Mutating a three-helix minibinder against Protein C10

The starting design is an 84-residue minibinder that lays its second helix across Protein C10 from Delphacidae, with its first helix alongside and its third mostly out of contact. Nothing here is measured in an experiment: the structures and binding effects are all computational predictions.

Target sequence: MAMSDSNVNFTVETAKAALTDILATLNNEENSTKLEEAKENVGNDMLKMMQYIFPLVVQIQMDVIKKYGFADNREGIIQFTQHIVAMEKEDPCIADLHSQLRAIFLPPVSIATAASL

Starting binder: SEEEVLEYIERARRMAENAPEDDEEEEESVELFMFHVLLELEELAEENEGFSEEVREAIARLRRSVEEFERRVEERRERRRRRQ

In silico complex, binder last:
């Protein structure tokens, strides 16, 4: 079966809905409080973000993506994300939503202005 | 700056190398986190065609290190299943 041609339920529109659901859930009152408290303690430390922020993001991703036909485990998140990466090349809204999601659990990295040393 | 990108890559590499082998949950978290780190870096490289070969090679090395880590994690998973 050719999954890319199967007219699977995962389209650009459902991808936007899924990403919006994930972000809305992360930003609800309960989770935003947890995230704010964790961020006070982790700052931009990559290891601490993985230890104290990322597990909440993973749990919420799993809870949402299973409604869209993905397994609610590591492999499902990988497959979901791979679909998003393919779609964002054609849809700036998906790229923006995905960028917002990654900003929650990855430390920022900037190539903007080079600072004088 | 490219220096910030290289430092980010090095922190990610150390995290993968130093992941605890005796904590299955932590191993899985590291695997999935590194998947996202690589996506971020590869997207940055696509957006910045002026990146030096040093940065591009560092990203490629990180990808290979993550793939090696994933192989070791899978080997440990298989050993645990055989004990059951």

On the binder's second helix, L32, F33 and H36 gather around target F54, while E31 pairs with target R74, and E40 and E43 with target R102. From the first helix, Y8, R11, A12 and M15 surround target M46. The target's loop from L106 to I111 runs past binder V5, Y8, L44, N48 and F51. Each step mutates the best design so far, the parent sequence.

In the A12L+E31Q+E40D variant, predicted recognition of the target is far poorer. L12 still rests on target M46, but neutral Q31 gives up the salt bridge to target R74, and the shorter D40 loses the one to target R102. Binder F33 also slips off target M46 and F105. Lost charge pairing and disturbed packing may both contribute, and none of these mutations is kept.

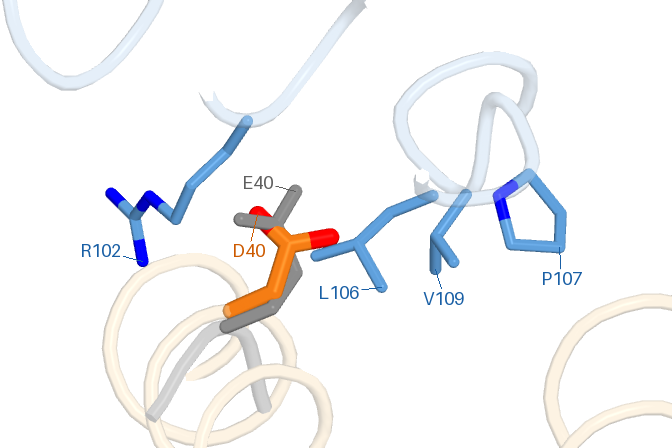
Binder E40D is shown near target R102, L106, P107 and V109, with the old side chain gray, the new one orange and target residues blue. Each close-up shows one of several predicted models, with close polar atoms joined by dashes; the text follows the consensus of the predictions, so the two can differ.

In the next step, F51Q keeps predicted binding steady. The phenylalanine, in a binder loop, lies against target I111, which the glutamine only grazes. Binder V5 picks up I111 and binder L44 reaches target S110, perhaps compensating. The parent sequence stays.

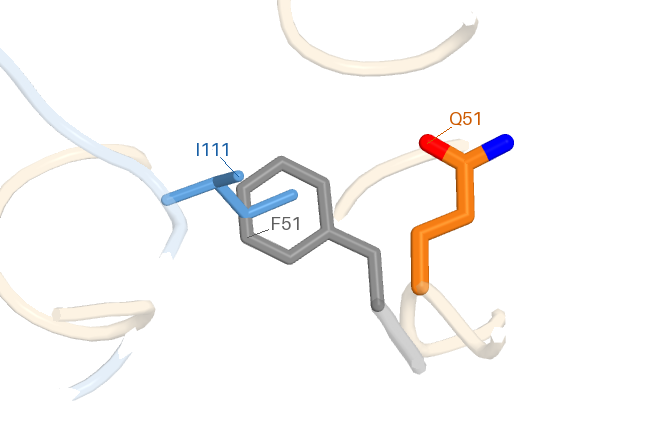
Binder F51Q is shown beside target I111.

The V5I variant is predicted to bind about as strongly as the parent sequence. The larger first-helix side chain leaves target V109 and only brushes target I111, and binder E40 loses its salt bridge to target R102. Neither contact looks indispensable, and V5 is retained.

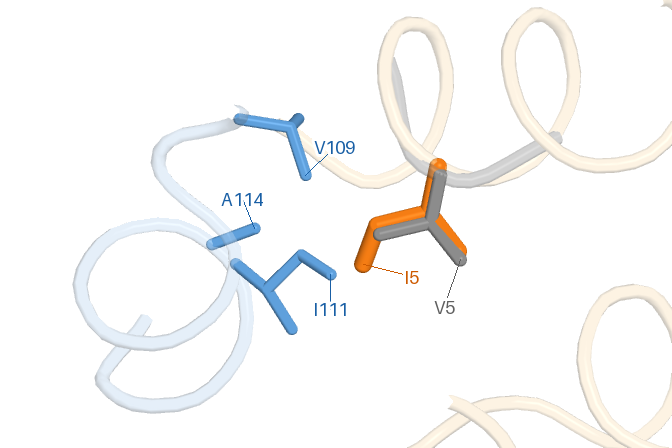
Binder V5I is shown with target V109, I111 and A114.

After E4M+R11E+L32W, modelled binding deteriorates sharply. M4 gains target V109, while E11 hydrogen-bonds to the backbone of target M46 but brings a negative charge near target D45. At binder position 32, tryptophan keeps target V58, R74 and I77 and adds N73, but loses F54 and I78, and the binder shifts. The ring may be too bulky for the leucine's site, though charge repulsion could also matter. The set is dropped.

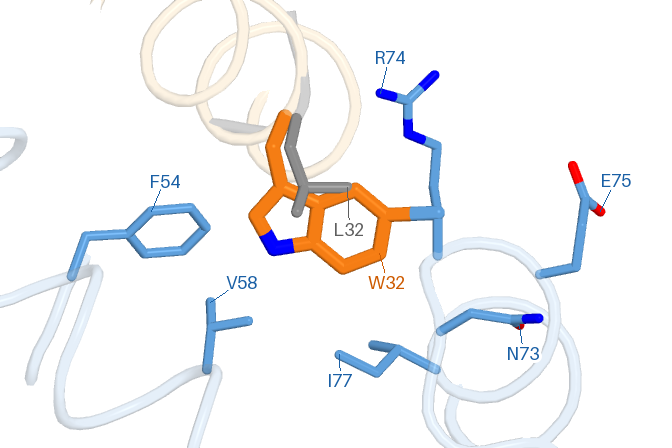
Binder L32W is shown among target F54, V58, N73, R74 and I77, with the old binder laid onto the new pose.

Relative to the parent sequence, F33W+L39D+E40W is predicted to disfavor complex formation. Along the second helix, W33 trades target L106 for M49, and D39 abandons target V85 for a salt bridge to target R102. W40 now lies against that arginine without pairing its charge, and binder Y8 loses target V109. The relocated salt bridge apparently cannot offset the other changes, and all three mutations are discarded.

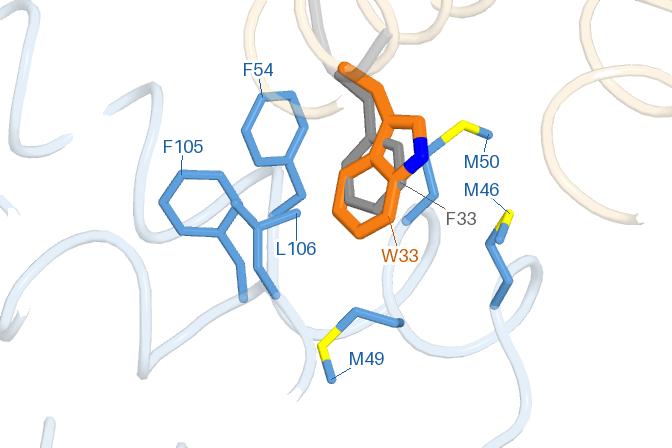
Binder F33W is shown with target M46, M49, M50, F54, F105 and L106.

In the M15W variant, computed recognition is poorer. The tryptophan meets the same target M46, L47 and M50, while the first helix gains contacts with the target's loop and binder F35 loses target Q82. These contacts do not readily explain the decline, although a rigid ring may fit the patch less well than an aliphatic chain. M15 stays.

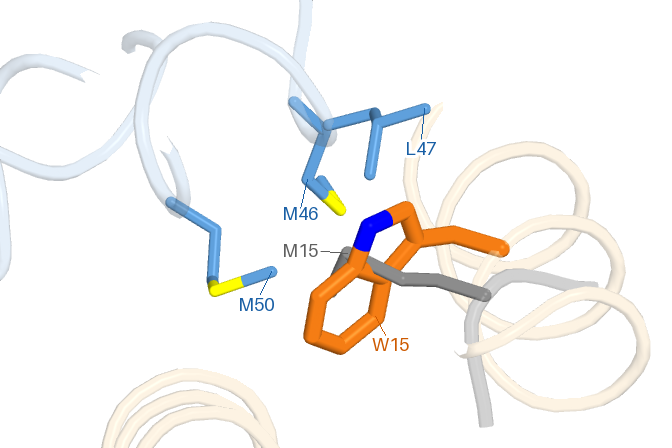
Binder M15W is shown against target M46, L47 and M50.

Next, E4D+V5L+F33L lowers predicted binding. D4 makes no lasting contact, and L5 leaves target V109. Where binder F33 spans target M46, M50, F54, F105 and L106, leucine reaches only F54. That lost hydrophobic coverage is the likeliest cause, though this step does not isolate it. The parent sequence is unchanged.

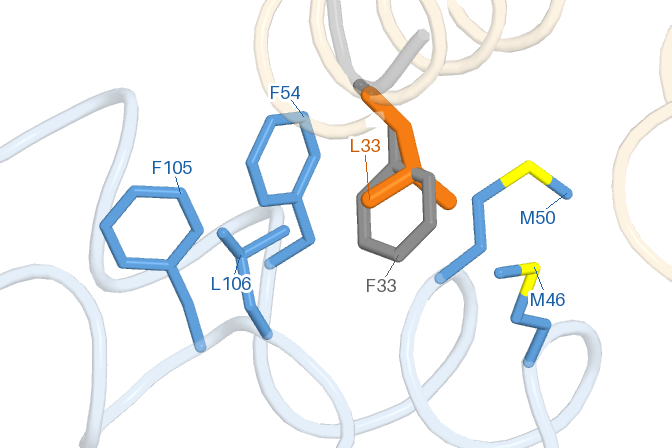
Binder F33L is shown with target M46, M50, F54, F105 and L106.

The E4I variant is expected to bind more strongly. The first-helix glutamate only skims target V109 and S110, and the isoleucine has no stable partner, so direct contacts do not explain the gain. Binder Y8 acquires a hydrogen bond to the backbone of target P107, but that bond also appears with M15W. The effect may be indirect, and E4I enters the parent sequence.

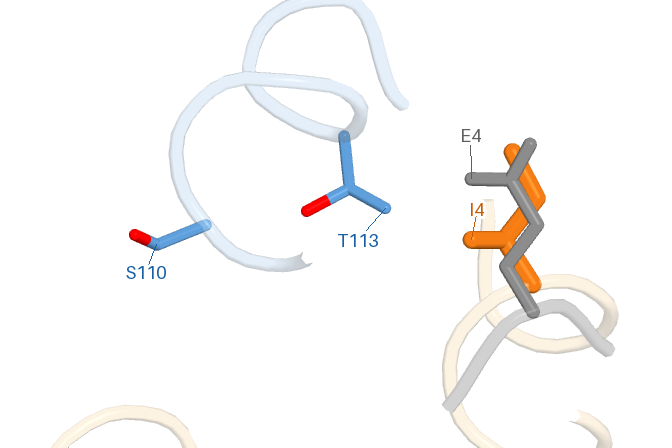
Binder E4I is shown near target S110 and T113.

After H36G, computed binding deteriorates greatly. The histidine sits against target F54 and F105, whereas glycine scarcely reaches F105. The binder moves, its first helix rearranges along the target's loop, and its A12 leaves target M46. Removing the ring probably opens a gap in the core, and glycine may also loosen the second helix. H36 is retained.

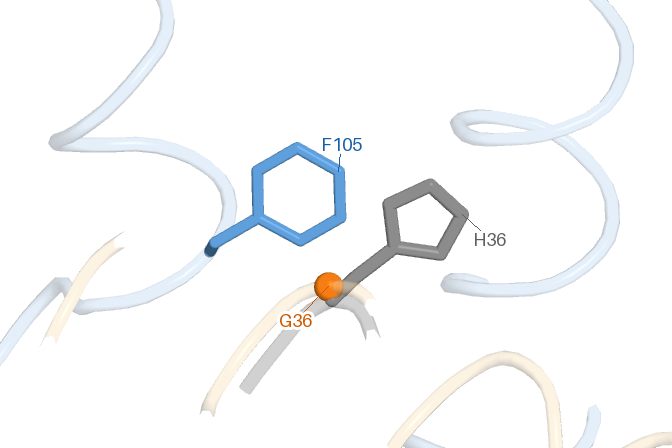
Binder H36G is shown beside target F105, with the old binder laid onto the new pose.

Relative to the parent sequence, R11S+L44V+S65E seems to leave modelled complex formation unaffected. The smaller S11 and V44 still meet target M46 and V109 respectively, and position 65 on the third helix has no steady contact either way. Binder E26 loses its hydrogen bond to target Q51, and binder E31 its packing against target R74, at no evident net cost. The set is not carried forward.

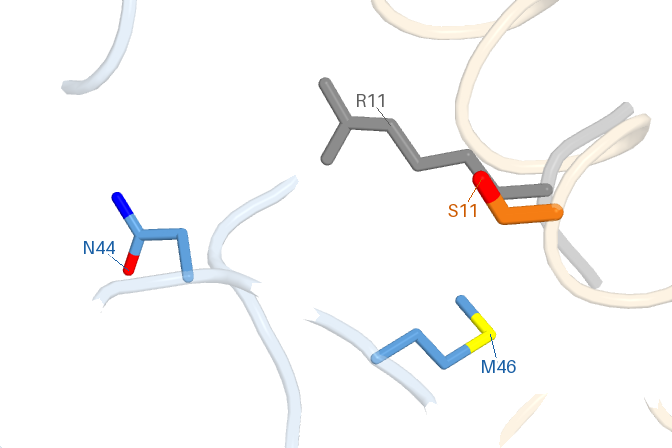
Binder R11S is shown with target N44 and M46.

In the Y8F variant, predicted recognition is intact. Removing the hydroxyl removes the hydrogen bond to the backbone of target P107, but the ring still covers target M46, P107 and V109, suggesting that packing is this position's main job. Binder E26 again releases target Q51. The parent sequence stays.

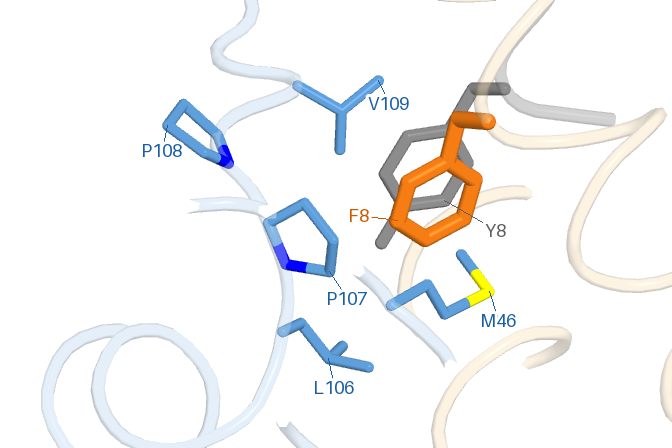
Binder Y8F is shown with target M46 and the loop from L106 to V109.

In the following step, H36G+L39Y+E40T lowers predicted binding severely. In the parent sequence, these positions engage target F54 and F105, V85, and R102 and L106 respectively. The variant cannot be placed reliably on the target, so its contacts are unknown. H36G is very damaging alone and could account for the result. The set is rejected.

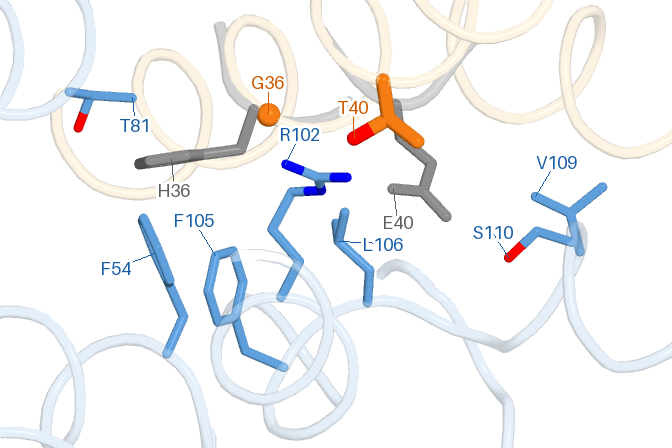
Binder H36G and E40T are shown near target F54, T81, R102, F105 and L106, with the variant laid onto the earlier design's pose.

The Y8F+S29N+E40T variant is expected to bind about as strongly as the parent sequence. F8 holds target M46 and V109, and N29 on the second helix extends the serine's glancing contact with target M50 and F54 to P55 and V58. T40 loses target L106 and replaces the salt bridge to target R102 with a hydrogen bond, so a neutral polar partner may suffice there. Nothing is adopted.

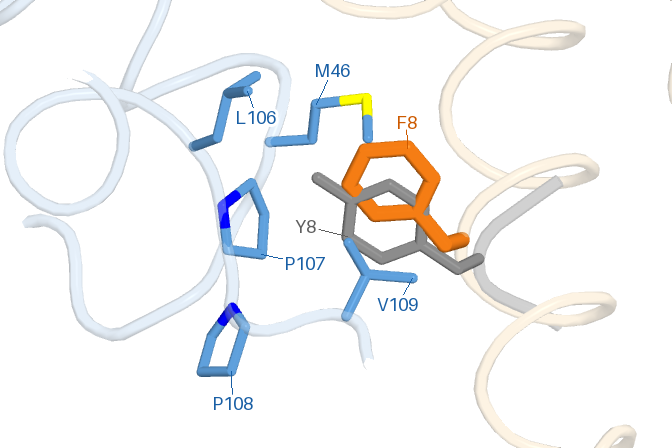
Binder Y8F is shown near target M46, L106, P107, P108 and V109.

After F35L, modelled binding remains comparable. The leucine keeps target T81 but loses I78, and binder H36 moves from target F54 to R102. Binder E28 and V73 gain target R74, and binder E43 is no longer close to the like-charged target E88. These changes may balance, and F35 stays.

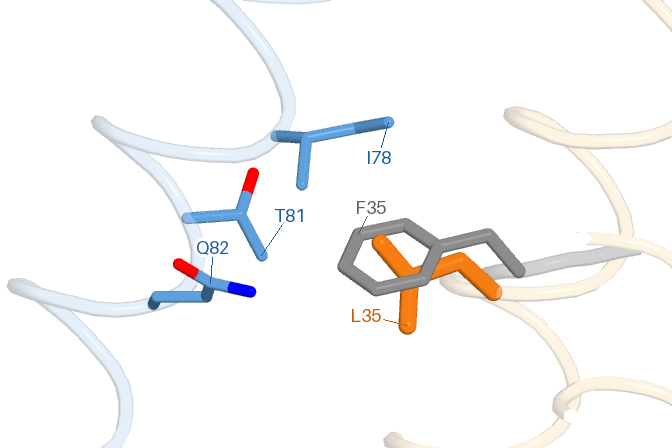
Binder F35L is shown with target I78, T81 and Q82.

Taken alone, S29N seems to leave predicted complex formation unaffected. The asparagine again only brushes target M50, F54, P55 and V58, adding no firm interaction over the serine. The parent sequence is unchanged.

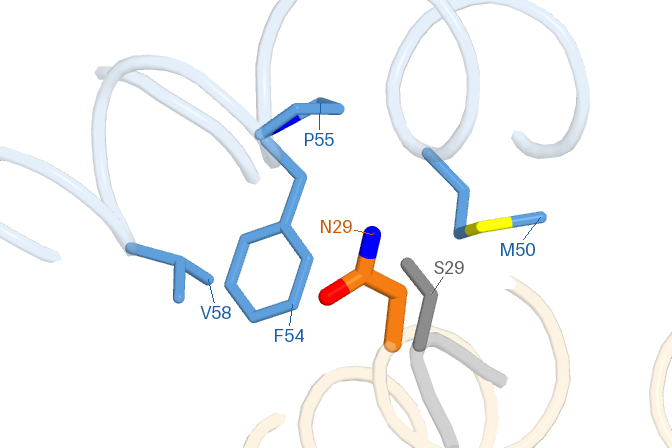
Binder S29N is shown with target M50, F54, P55 and V58.

In the L32I variant, computed recognition is poorer. Isoleucine keeps target F54, V58, R74 and I77 but misses I78, and binder E26 loses its bond to target Q51. The two side chains are the same size, so the site appears sensitive to shape, with branching next to the backbone limiting reach. L32 is retained.

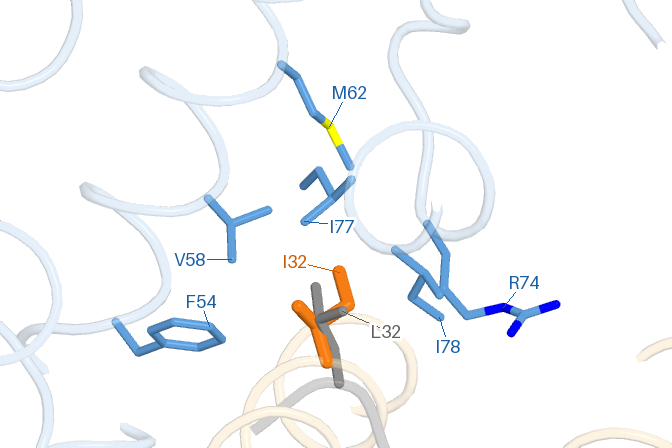
Binder L32I is shown among target F54, V58, M62, R74, I77 and I78.

Next, Y8F+M15I+S29N raises predicted binding. F8 lacks the tyrosine's hydrogen bond but adds target L106 to M46, P107 and V109. I15 keeps target M46, L47 and M50, and N29 now hydrogen-bonds to the backbone of M50. Binder E26 loses target Q51, and binder E31 stops packing against target R74 but keeps the salt bridge. Y8F and S29N are each neutral alone, which points to M15I or to the combination, but M15I is never tested by itself. All three are kept.

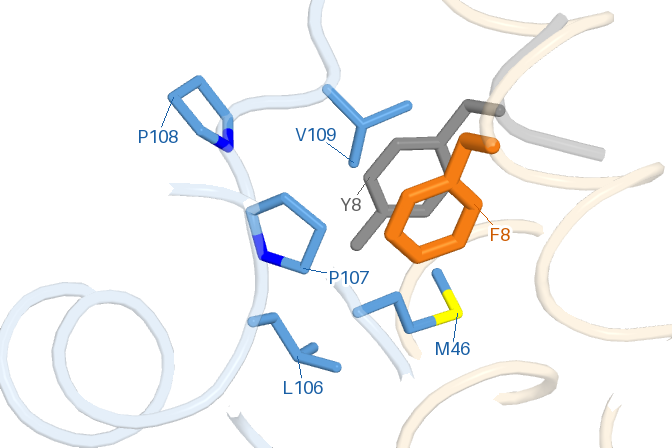
Binder Y8F is shown alongside target M46, L106, P107, P108 and V109.

The best design overall thus carries E4I+Y8F+M15I+S29N. It is predicted to bind far better than the start, and its interface is modelled with confidence.

Final binder: SEEIVLEFIERARRIAENAPEDDEEEEENVELFMFHVLLELEELAEENEGFSEEVREAIARLRRSVEEFERRVEERRERRRRRQ

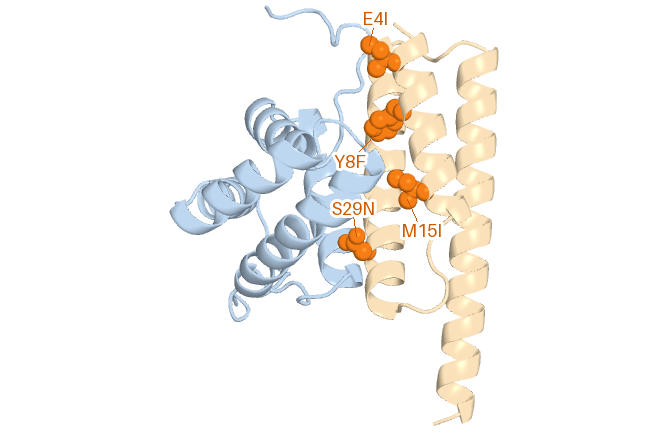
The final complex is shown with the target pale blue, the binder pale orange and the side chains that differ from the start as orange spheres.

The predictions favor a closely fitted core on the binder's second helix: leucine at 32 reaching from target F54 to I78, histidine at 36 against target F105 and, on less direct evidence, phenylalanine at 33. On the first helix they favor isoleucine over glutamate at 4 and an aromatic ring at 8 between target M46 and the loop. Isoleucine at 15 and asparagine at 29 do well together with F8. Binder glutamates at 31, 40 and 43 complement target R74 and R102, although the salt bridge from 40 appears dispensable, and binder positions 5, 35 and 51 tolerate the single changes tried.

The predictions argue against glycine at binder position 36, isoleucine at 32 and tryptophan at 15. With less certainty, since these occur only in combinations, they also discourage tryptophan at 32, a smaller side chain at 33, removing the charge at 31 and placing an acid beside target D45.